Designing a minibinder against a DUF4158 protein

The starting design is a helical minibinder of 77 residues, set against a DUF4158 domain-containing protein from Alphaproteobacteria. All structures and binding outcomes here are computed predictions, not measurements.

Target sequence: MTAIDRTAYPRPGWRLTREELTARYDLSESELAFIRANARGEAGRLMLATVLKTRQDLGYFTMPAEAHPDTIAHLATRLEVPPPCAWPEDVRSRKSLHRYQAAVRAHLSVRPYDEIAARPGGGHGKGSRGTMSDPADLINRAVEVLETASIDLPAFSTLDRLVNSVRAEVHARIYG

Starting design: MSEEDKVVKFIAAGAALMNQGEDVFEDPDGYVKKMEELAEKDEEVREAYEFLASIFGEEFVKQQKKVAEEYLEEVRR

Structure prediction before any mutation:
């Protein structure tokens, strides 16, 4: 398993300064309208806002429990709702989260990989090596490919799973 | 592309497809079908796919299905 700390992968915000919260986690009138149209109730709207702004900041969806309490409190203030002590079950359910993520994808107009895969992604040619790069380096290169193509970054676990599914066999067959 | 470039391209393509999730595929067979469709549209993805298919042989489809199954189990919890 690859340690995320060994990669350049964007991570959920740790302690953000007040300036960073204001700059990166503000809610515009159009975002407020989107949230009100796509979620009901105070907790649901706060969850959707959290999913939206975290996705914008990081480039991929994270689990809502990974959001820093200060970030949630900031968003709650902007929505004029109380921050919850714990997310209600109906709001934190897998079904609700999937619905919120789908709404956010549609709102941000993110594109599937196959629509933009034909863009010149830049040359990443490297000469042959005596070994294949470590999993963390492969993940970093994959992130660079996706970012260069303006493709929504996947969760770290998705990239890690894919790297581990192929690297060992390729290394054994080509280098071993 | 180098062998490592092909691995990176395949990983990036697979991850992007998984990130679209249930909007694009409903089961591991669907994931594999979408990867094959992408390989038909993109020359670099095709090169990467063919390289890995040559490495894994008959196990390649099974390995892809396993990865897709684990992803779907994770997101459906």
């Amino acid at each position: 398993m690859t340690a995320i700390d060994r990669t350049a992968y964007p991570r959920p915000g740790w302690r953000l300064t007040r300036e960073e919260l204001t700059a990166r986690y503000d809610l515009s009138e159009s975002e407020l309208a989107f949230i009100r149209a796509n979620a009901r109730g105070e907790a649901g709207r706060l969850m959707l806002a959290t999913v939206l702004k975290t996705r914008q900041d990081l480039g991929y969806f994270t689990m809502p429990a990974e959001a820093h309490p200060d970030t949630i409190a900031h968003l709650a203030t902007r929505l004029e709702v109380p921050p919850p002590c714990a997310w209600p079950e109906d709001v934190r359910s897998r079904k609700s989260l999937h619905r919120y993520q789908a709404a956010v994808r549609a709102h941000l107009s993110v594109r599937p990989y196959d629509e933009i895969a034909a863009r010149p992604g830049g040359g990443h040619g490297k000469g042959s090596r005596g070994t294949m790069s470590d999993p963390a380096d492969l993940i970093n290169r994959a992130v660079e490919v996706l970012e260069t193509a303006s493709i929504d970054l996947p969760a770290f676990s998705t990239l890690d799973r894919l790297v581990n599914s192929v690297r060992a066999e390729v290394h054994a067959r080509i280098y071993g | 592309m180098s062998e490592e470039d092909k691995v990176v391209k395949f990983i990036a393509a697979g991850a992007a497809l998984m990130n679209q999730g249930e909007d694009v595929f409903e089961d591991p067979d669907g994931y594999v079908k979408k990867m094959e469709e992408l390989a038909e549209k993109d020359e670099e993805v095709r090169e990467a796919y063919e390289f890995l298919a040559s490495i894994f042989g008959e196990e390649f489809v099974k390995q892809q299905k396993k990865v897709a199954e684990e992803y779907l189990e994770e997101v459906r919890r």

The binder's first helix lays V7, V8, F10, I11, A12, A15 and M18 along a largely nonpolar surface, while E4 and D5 form salt bridges with target R141. From helix 3, F51, L52, I55 and F56 cover the target helix between V166 and I174. From helix 4, E70 and E74 pair with target R161. Each new design is built on and compared with the best so far, called the reference.

Does A15G/E22Y/F56L/R76Y improve recognition of the target? No, predicted recognition worsens, and the starting design remains the reference. Glycine removes the methyl group that A15 rested on target P154 and L159, and may also destabilize helix 1. L56 keeps target E169 but loses V166, and neither tyrosine makes a lasting contact. The binder shifts, costing E4 its hydrogen bonds to target S133.

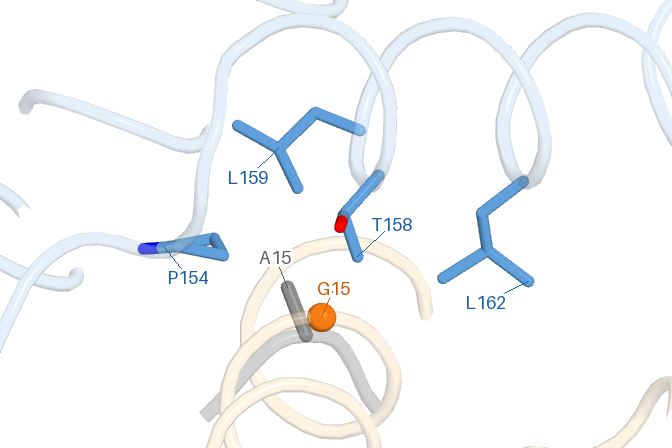
A15G beside target P154, T158, L159 and L162, with the old side chain gray, the new orange and the target residues blue. Dashes in these pictures mark polar contacts in a single prediction; the text follows the consensus of the predictions, so the two can differ.

Would A13V/I55A/F56D/R76E hurt the binder's grip? Yes, predicted binding is much weaker, and the design is dropped. No reliable bound arrangement emerges, leaving only the old contacts as clues. Alanine would strip away much of I55's packing around target V170 and I174, while D56 would put a negative charge beside target E169.

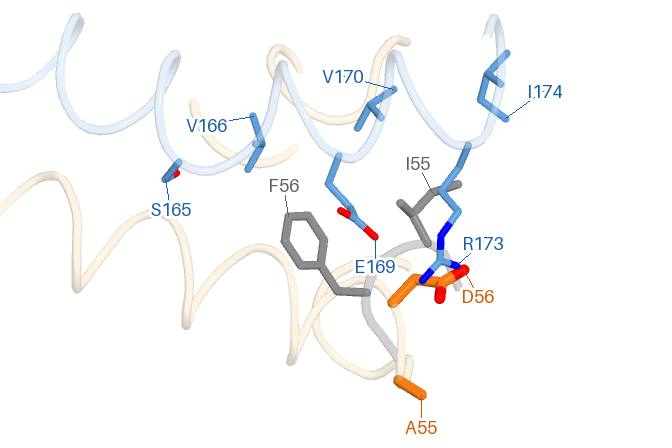
I55A and F56D overlaid on the earlier pose, near target V166, E169, V170 and I174.

What does K41R/I55V/F56L/E59D do to binding? It boosts predicted binding, and this design becomes the reference. In helix 4, D59 forms a salt bridge with target R173 that E59 did not, despite lying near target E169. The smaller V55 still meets target R173 and I174, and L56 meets E169, while binder R41 loses the salt bridge to target D114. The new charge pair may outweigh the lost contacts, though no replacement is tested alone.

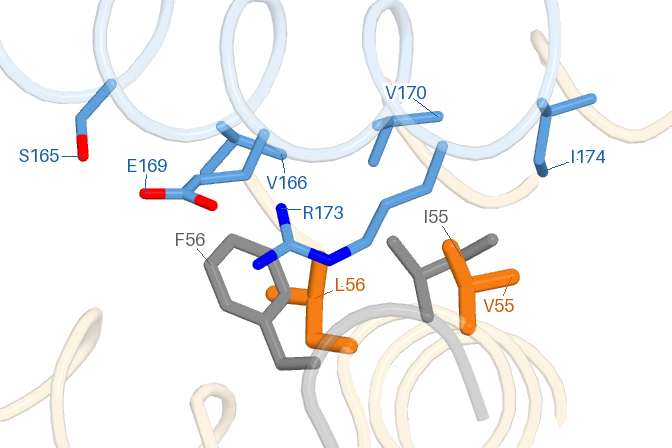
I55V and F56L near target V166, E169, R173 and I174.

Would you expect Q63L/Y71H to loosen the hold? No, the modelled hold tightens, and both replacements join the reference. In helix 4, Q63's hydrogen bond to target S165 gives way to leucine packing against S165, V166 and E169. Position 71 only grazes the target before and after, so the added nonpolar contact is the likelier cause.

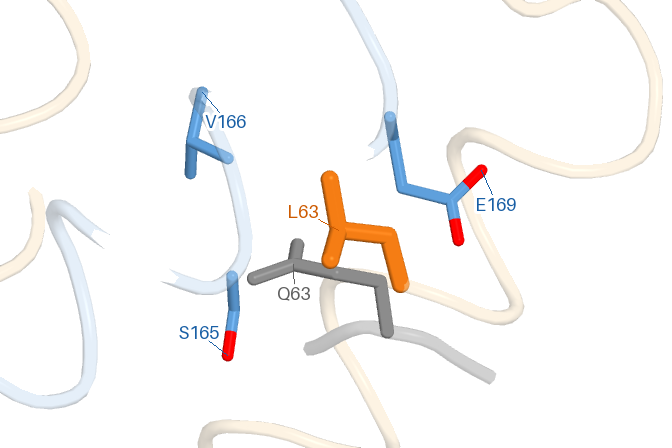
Q63L beside target S165, V166 and E169.

How does K9E/N19A/E44I/V67L alter recognition? Predicted recognition improves, making this the reference. In helix 1, E9 settles against target V145, while A19 gives up hydrogen bonds to target D152 and L153 but stays on P154. I44 has no stable partner, and L67 meets target L162 as valine did. The contacts do not clearly explain the gain, although alanine and leucine suit helices better than the residues they replace.

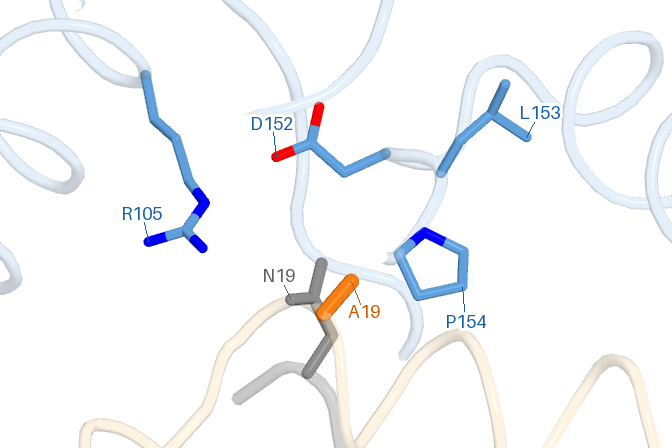
N19A near target D152, L153 and P154.

Does E3N/E9V/R41E/V45K give better recognition? No, computed recognition worsens, so the reference stands. K45 gains hydrogen bonds to the target backbone at D114 and I116, but E41, in helix 2, brings its negative charge close to that same aspartate. Position 9 also trades target V145 for P120. Repulsion may cost more than the new bonds return.

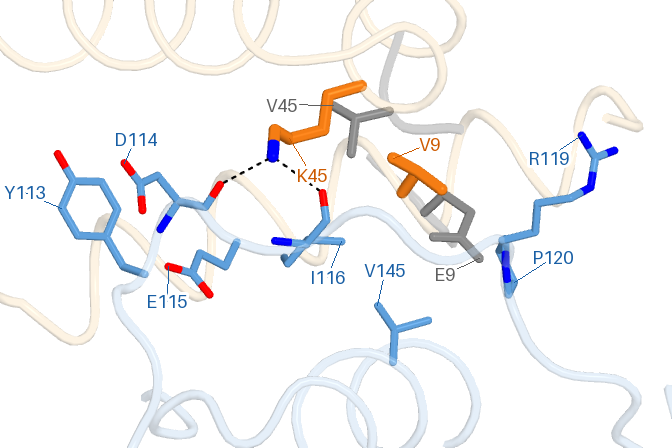
V45K and E9V with target D114, I116, P120 and V145.

Would L56I/L63G hurt the grip on the target? Yes, it is predicted to weaken binding, and neither replacement is kept. I56 preserves leucine's contacts with target E169 and R173, whereas G63 has no side chain to lay against V166 and E169. That loss, along with glycine's flexibility within a helix, is the more plausible cause.

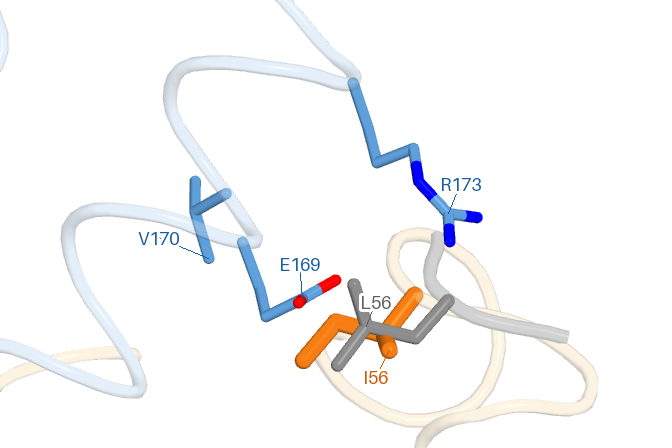
L56I beside target E169, V170 and R173.

How, in brief, does A13Q/A15V/L38A/F51I change binding? It erodes predicted binding sharply, with no dependable complex, and is set aside. A13 and L38 have no regular target partners in the reference. Valine may be too bulky where A15 meets target P154, and isoleucine may not reproduce F51's fit on target I174. Shortening L38 could also disturb the binder's own fold.

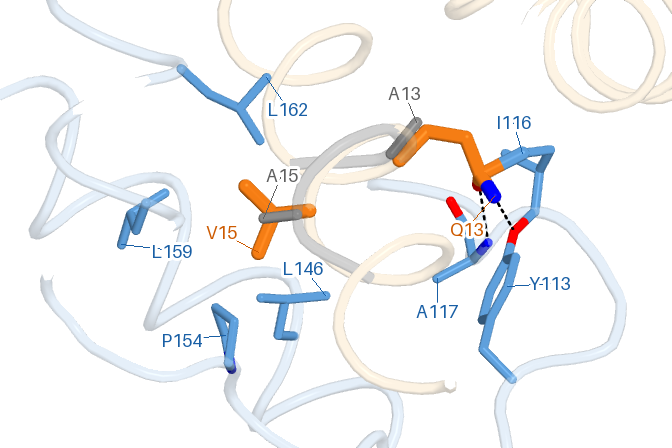
A15V and A13Q with target Y113, L146, P154 and L159.

Should E4K/F51K/E70Q/E74I loosen the binder's hold? Yes, the predicted hold loosens greatly, and the reference stays. K4 finds a salt bridge with target D137, but loses the hydrogen bonds to S133 and faces R141 with a like charge. I74 touches target R161 without pairing with its charge, Q70 leaves that arginine, and K51 leaves target I174. Removing acids beside the target's arginines probably contributes.

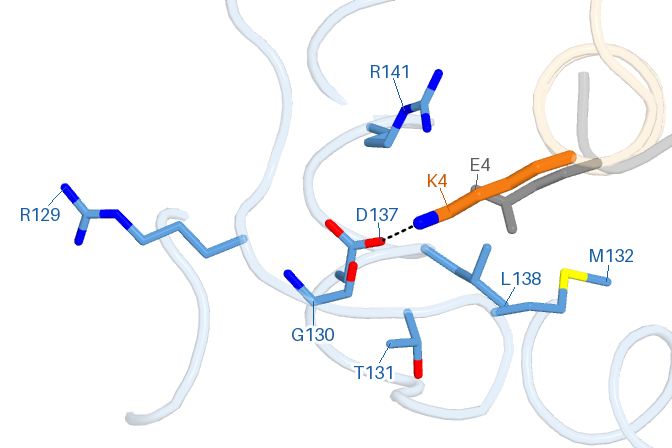
E4K near target M132, D137, L138 and R141.

How does E22D/L52P/L56D/R76E affect recognition? Modelled recognition is far worse, with no convincing placement of the binder, and nothing carries forward. Positions 22 and 76 lie outside the reference's interface, which points toward helix 3. Proline at 52 is likely to disrupt that helix, and D56 puts an acid where leucine lay against target E169.

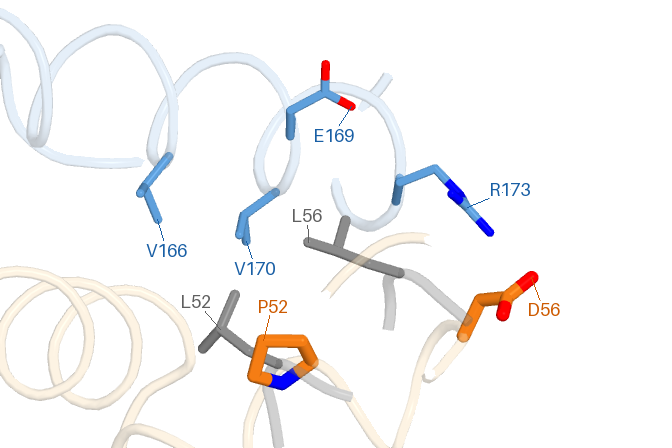
L56D and L52P overlaid on the earlier pose, beside target V166, E169, V170 and R173.

Does E22S/R41T/L56D/L67F improve recognition? No, predicted recognition falls steeply, and the design is discarded. D56 forms a salt bridge with target R173 but sits near the like charge of E169. F67 moves from target L162 to S165 and E169, while S22 and T41 stay clear of the target. Farther off, binder E4 loses its bonds to target S133, suggesting a disturbance across the interface.

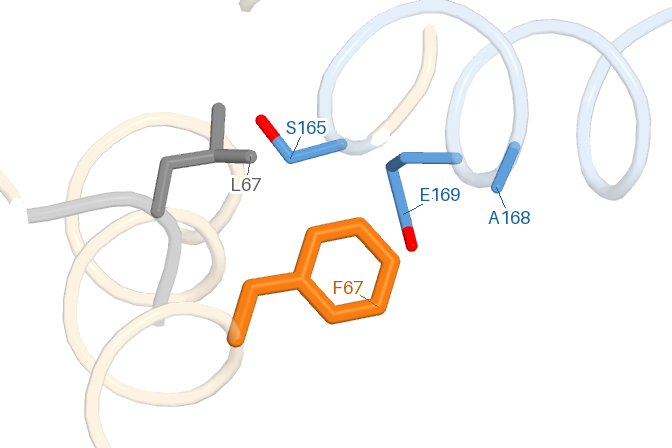
L67F near target S165, A168 and E169, with the old binder overlaid on the new pose.

Would E4I/A12Y/V55W/L63K hurt the grip? Yes, computed binding is far weaker, and the reference is retained. With no trustworthy complex, several causes are possible. Isoleucine cannot make E4's polar bonds to target S133 and R141. Tyrosine may crowd A12's place against target V145 and L146, tryptophan adds bulk near target I174, and lysine brings charge beside target V166.

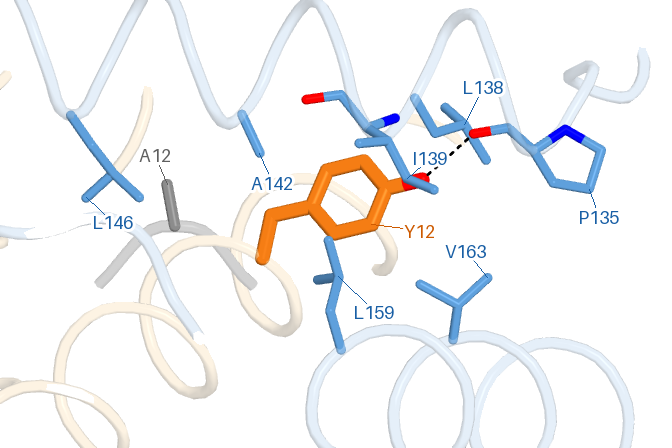
A12Y among target L138, A142, L146 and L159.

What does L52I/L56V do to binding? It leaves predicted binding about as it is, so the reference is unchanged. Position 52 remains marginal to the interface, and V56 only brushes target E169 and R173. Binder V55 gains target V170, while binder F51 and L63 lose some packing. This part of helix 3 seems to tolerate modest nonpolar swaps.

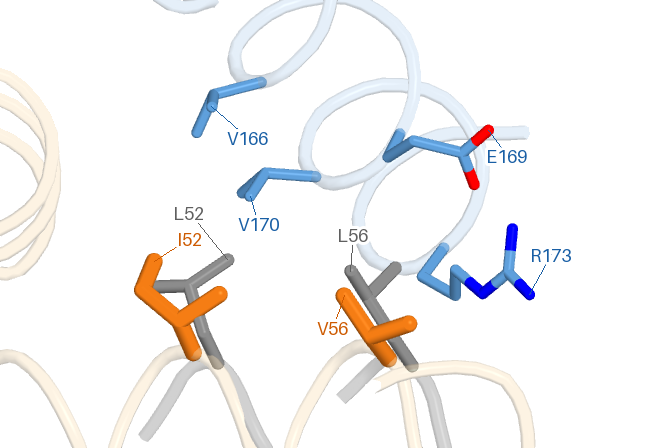
L56V and L52I near target V166, E169, V170 and R173.

Would you expect A15G/I44E/L56F/L67V to loosen the hold? Yes, it loosens in the prediction, and the design is not kept. F56 regains target V166, V67 touches R161 as well as L162, and E44 only skims the target. G15 loses firm contact with target P154. Glycine here again accompanies a decline, but the other replacements undo parts of earlier improved designs and may share the blame.

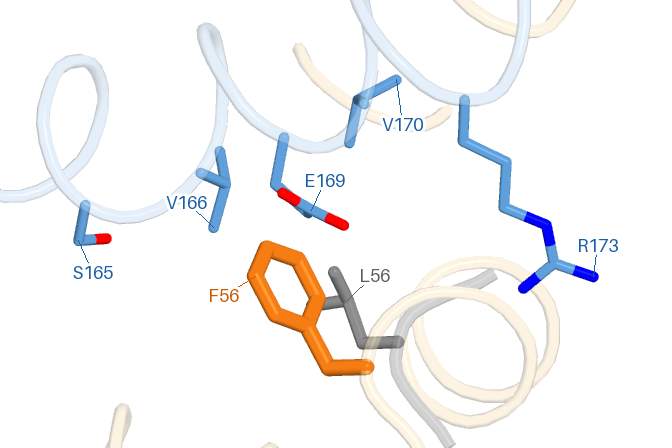
L56F beside target V166, E169 and R173.

How does E3D/E4Y/A19N/E74L alter recognition? Predicted recognition worsens greatly, leaving the reference in place. Y4 spreads over target G130 to M132 and bonds to the backbone of D137, but forfeits the S133 bonds and the R141 salt bridge. L74 loses the polar links to target S157 and R161. D3 stays peripheral, and N19 recovers a hydrogen bond to target L153. The new contacts apparently cannot replace the lost charge pairs.

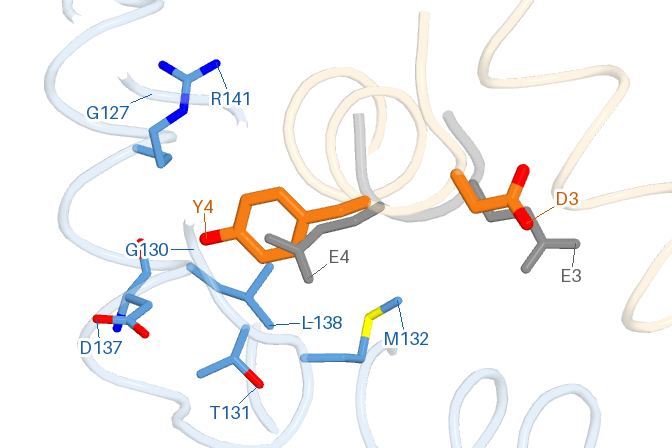
E4Y and E3D near target G130, M132, D137 and R141.

Does A12I/V75Y confer better recognition? No, modelled recognition worsens, and both replacements are dropped. I12 adds target A142 to alanine's contacts with V145 and L146, but binder E9 loses its contact with target V145. Position 75 stays off the target. A larger residue at 12 may keep helix 1 from seating as well, though the contacts do not settle this.

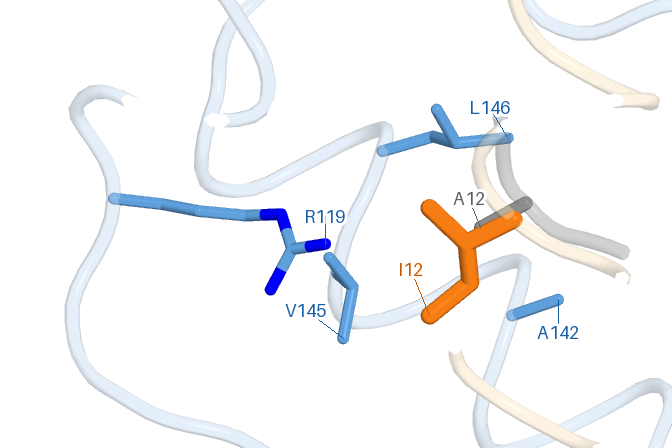
A12I beside target A142, V145 and L146.

Would E3K/I11E/R41I/F51A hurt the binder's grip? Yes, expected binding is far weaker, no credible complex forms, and the reference stands. Glutamate would bury a charge where I11 meets target V163 and V166, and alanine removes the ring resting on target I174. These seem likelier causes than positions 3 and 41, which had little or no contact.

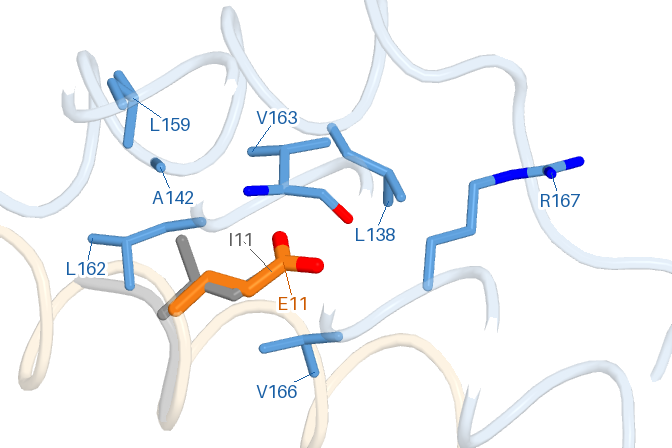
I11E overlaid on the earlier pose, among target L138, L162, V163 and V166.

The best design overall combines K9E/N19A/K41R/E44I/I55V/F56L/E59D/Q63L/V67L/Y71H. Its predicted binding is far better than the starting design's, and its interface is modelled with confidence.

Final design: MSEEDKVVEFIAAGAALMAQGEDVFEDPDGYVKKMEELAERDEIVREAYEFLASVLGEDFVKLQKKLAEEHLEEVRR

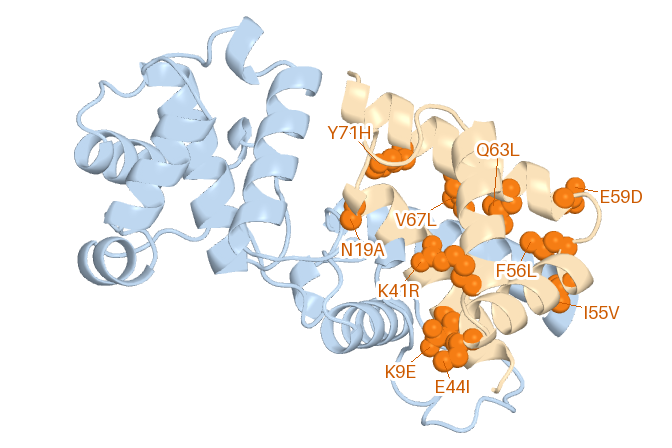
The whole final complex, with the target pale blue, the binder pale orange and side chains that differ from the start as orange spheres.

Because replacements always come in groups, the lessons for single positions are inferences. The predictions favor a nonpolar face on helix 1, with V7, V8, F10 and M18 surrounding I11, which lies on target V163 and V166. Alanine suits the close approaches at 12 and 15: designs with larger residues at either, or glycine at 15, fare worse. The target's last helix favors nonpolar partners too, with F51 and V55 on its I174, L63 on its V166 and L67 on its L162. Position 56 appears to accept leucine or valine.

Around this core, the predictions favor acids facing the target's arginines: E4 and D5 at R141, D59 at R173, and E74 at R161. E4 and E74 also hydrogen-bond to target S133 and S157, respectively. The changes to avoid, on this evidence, are removing those two glutamates, placing aspartate at 56 beside target E169, putting charge at 11, 51 or 63, and introducing glycine or proline into the contacting helices.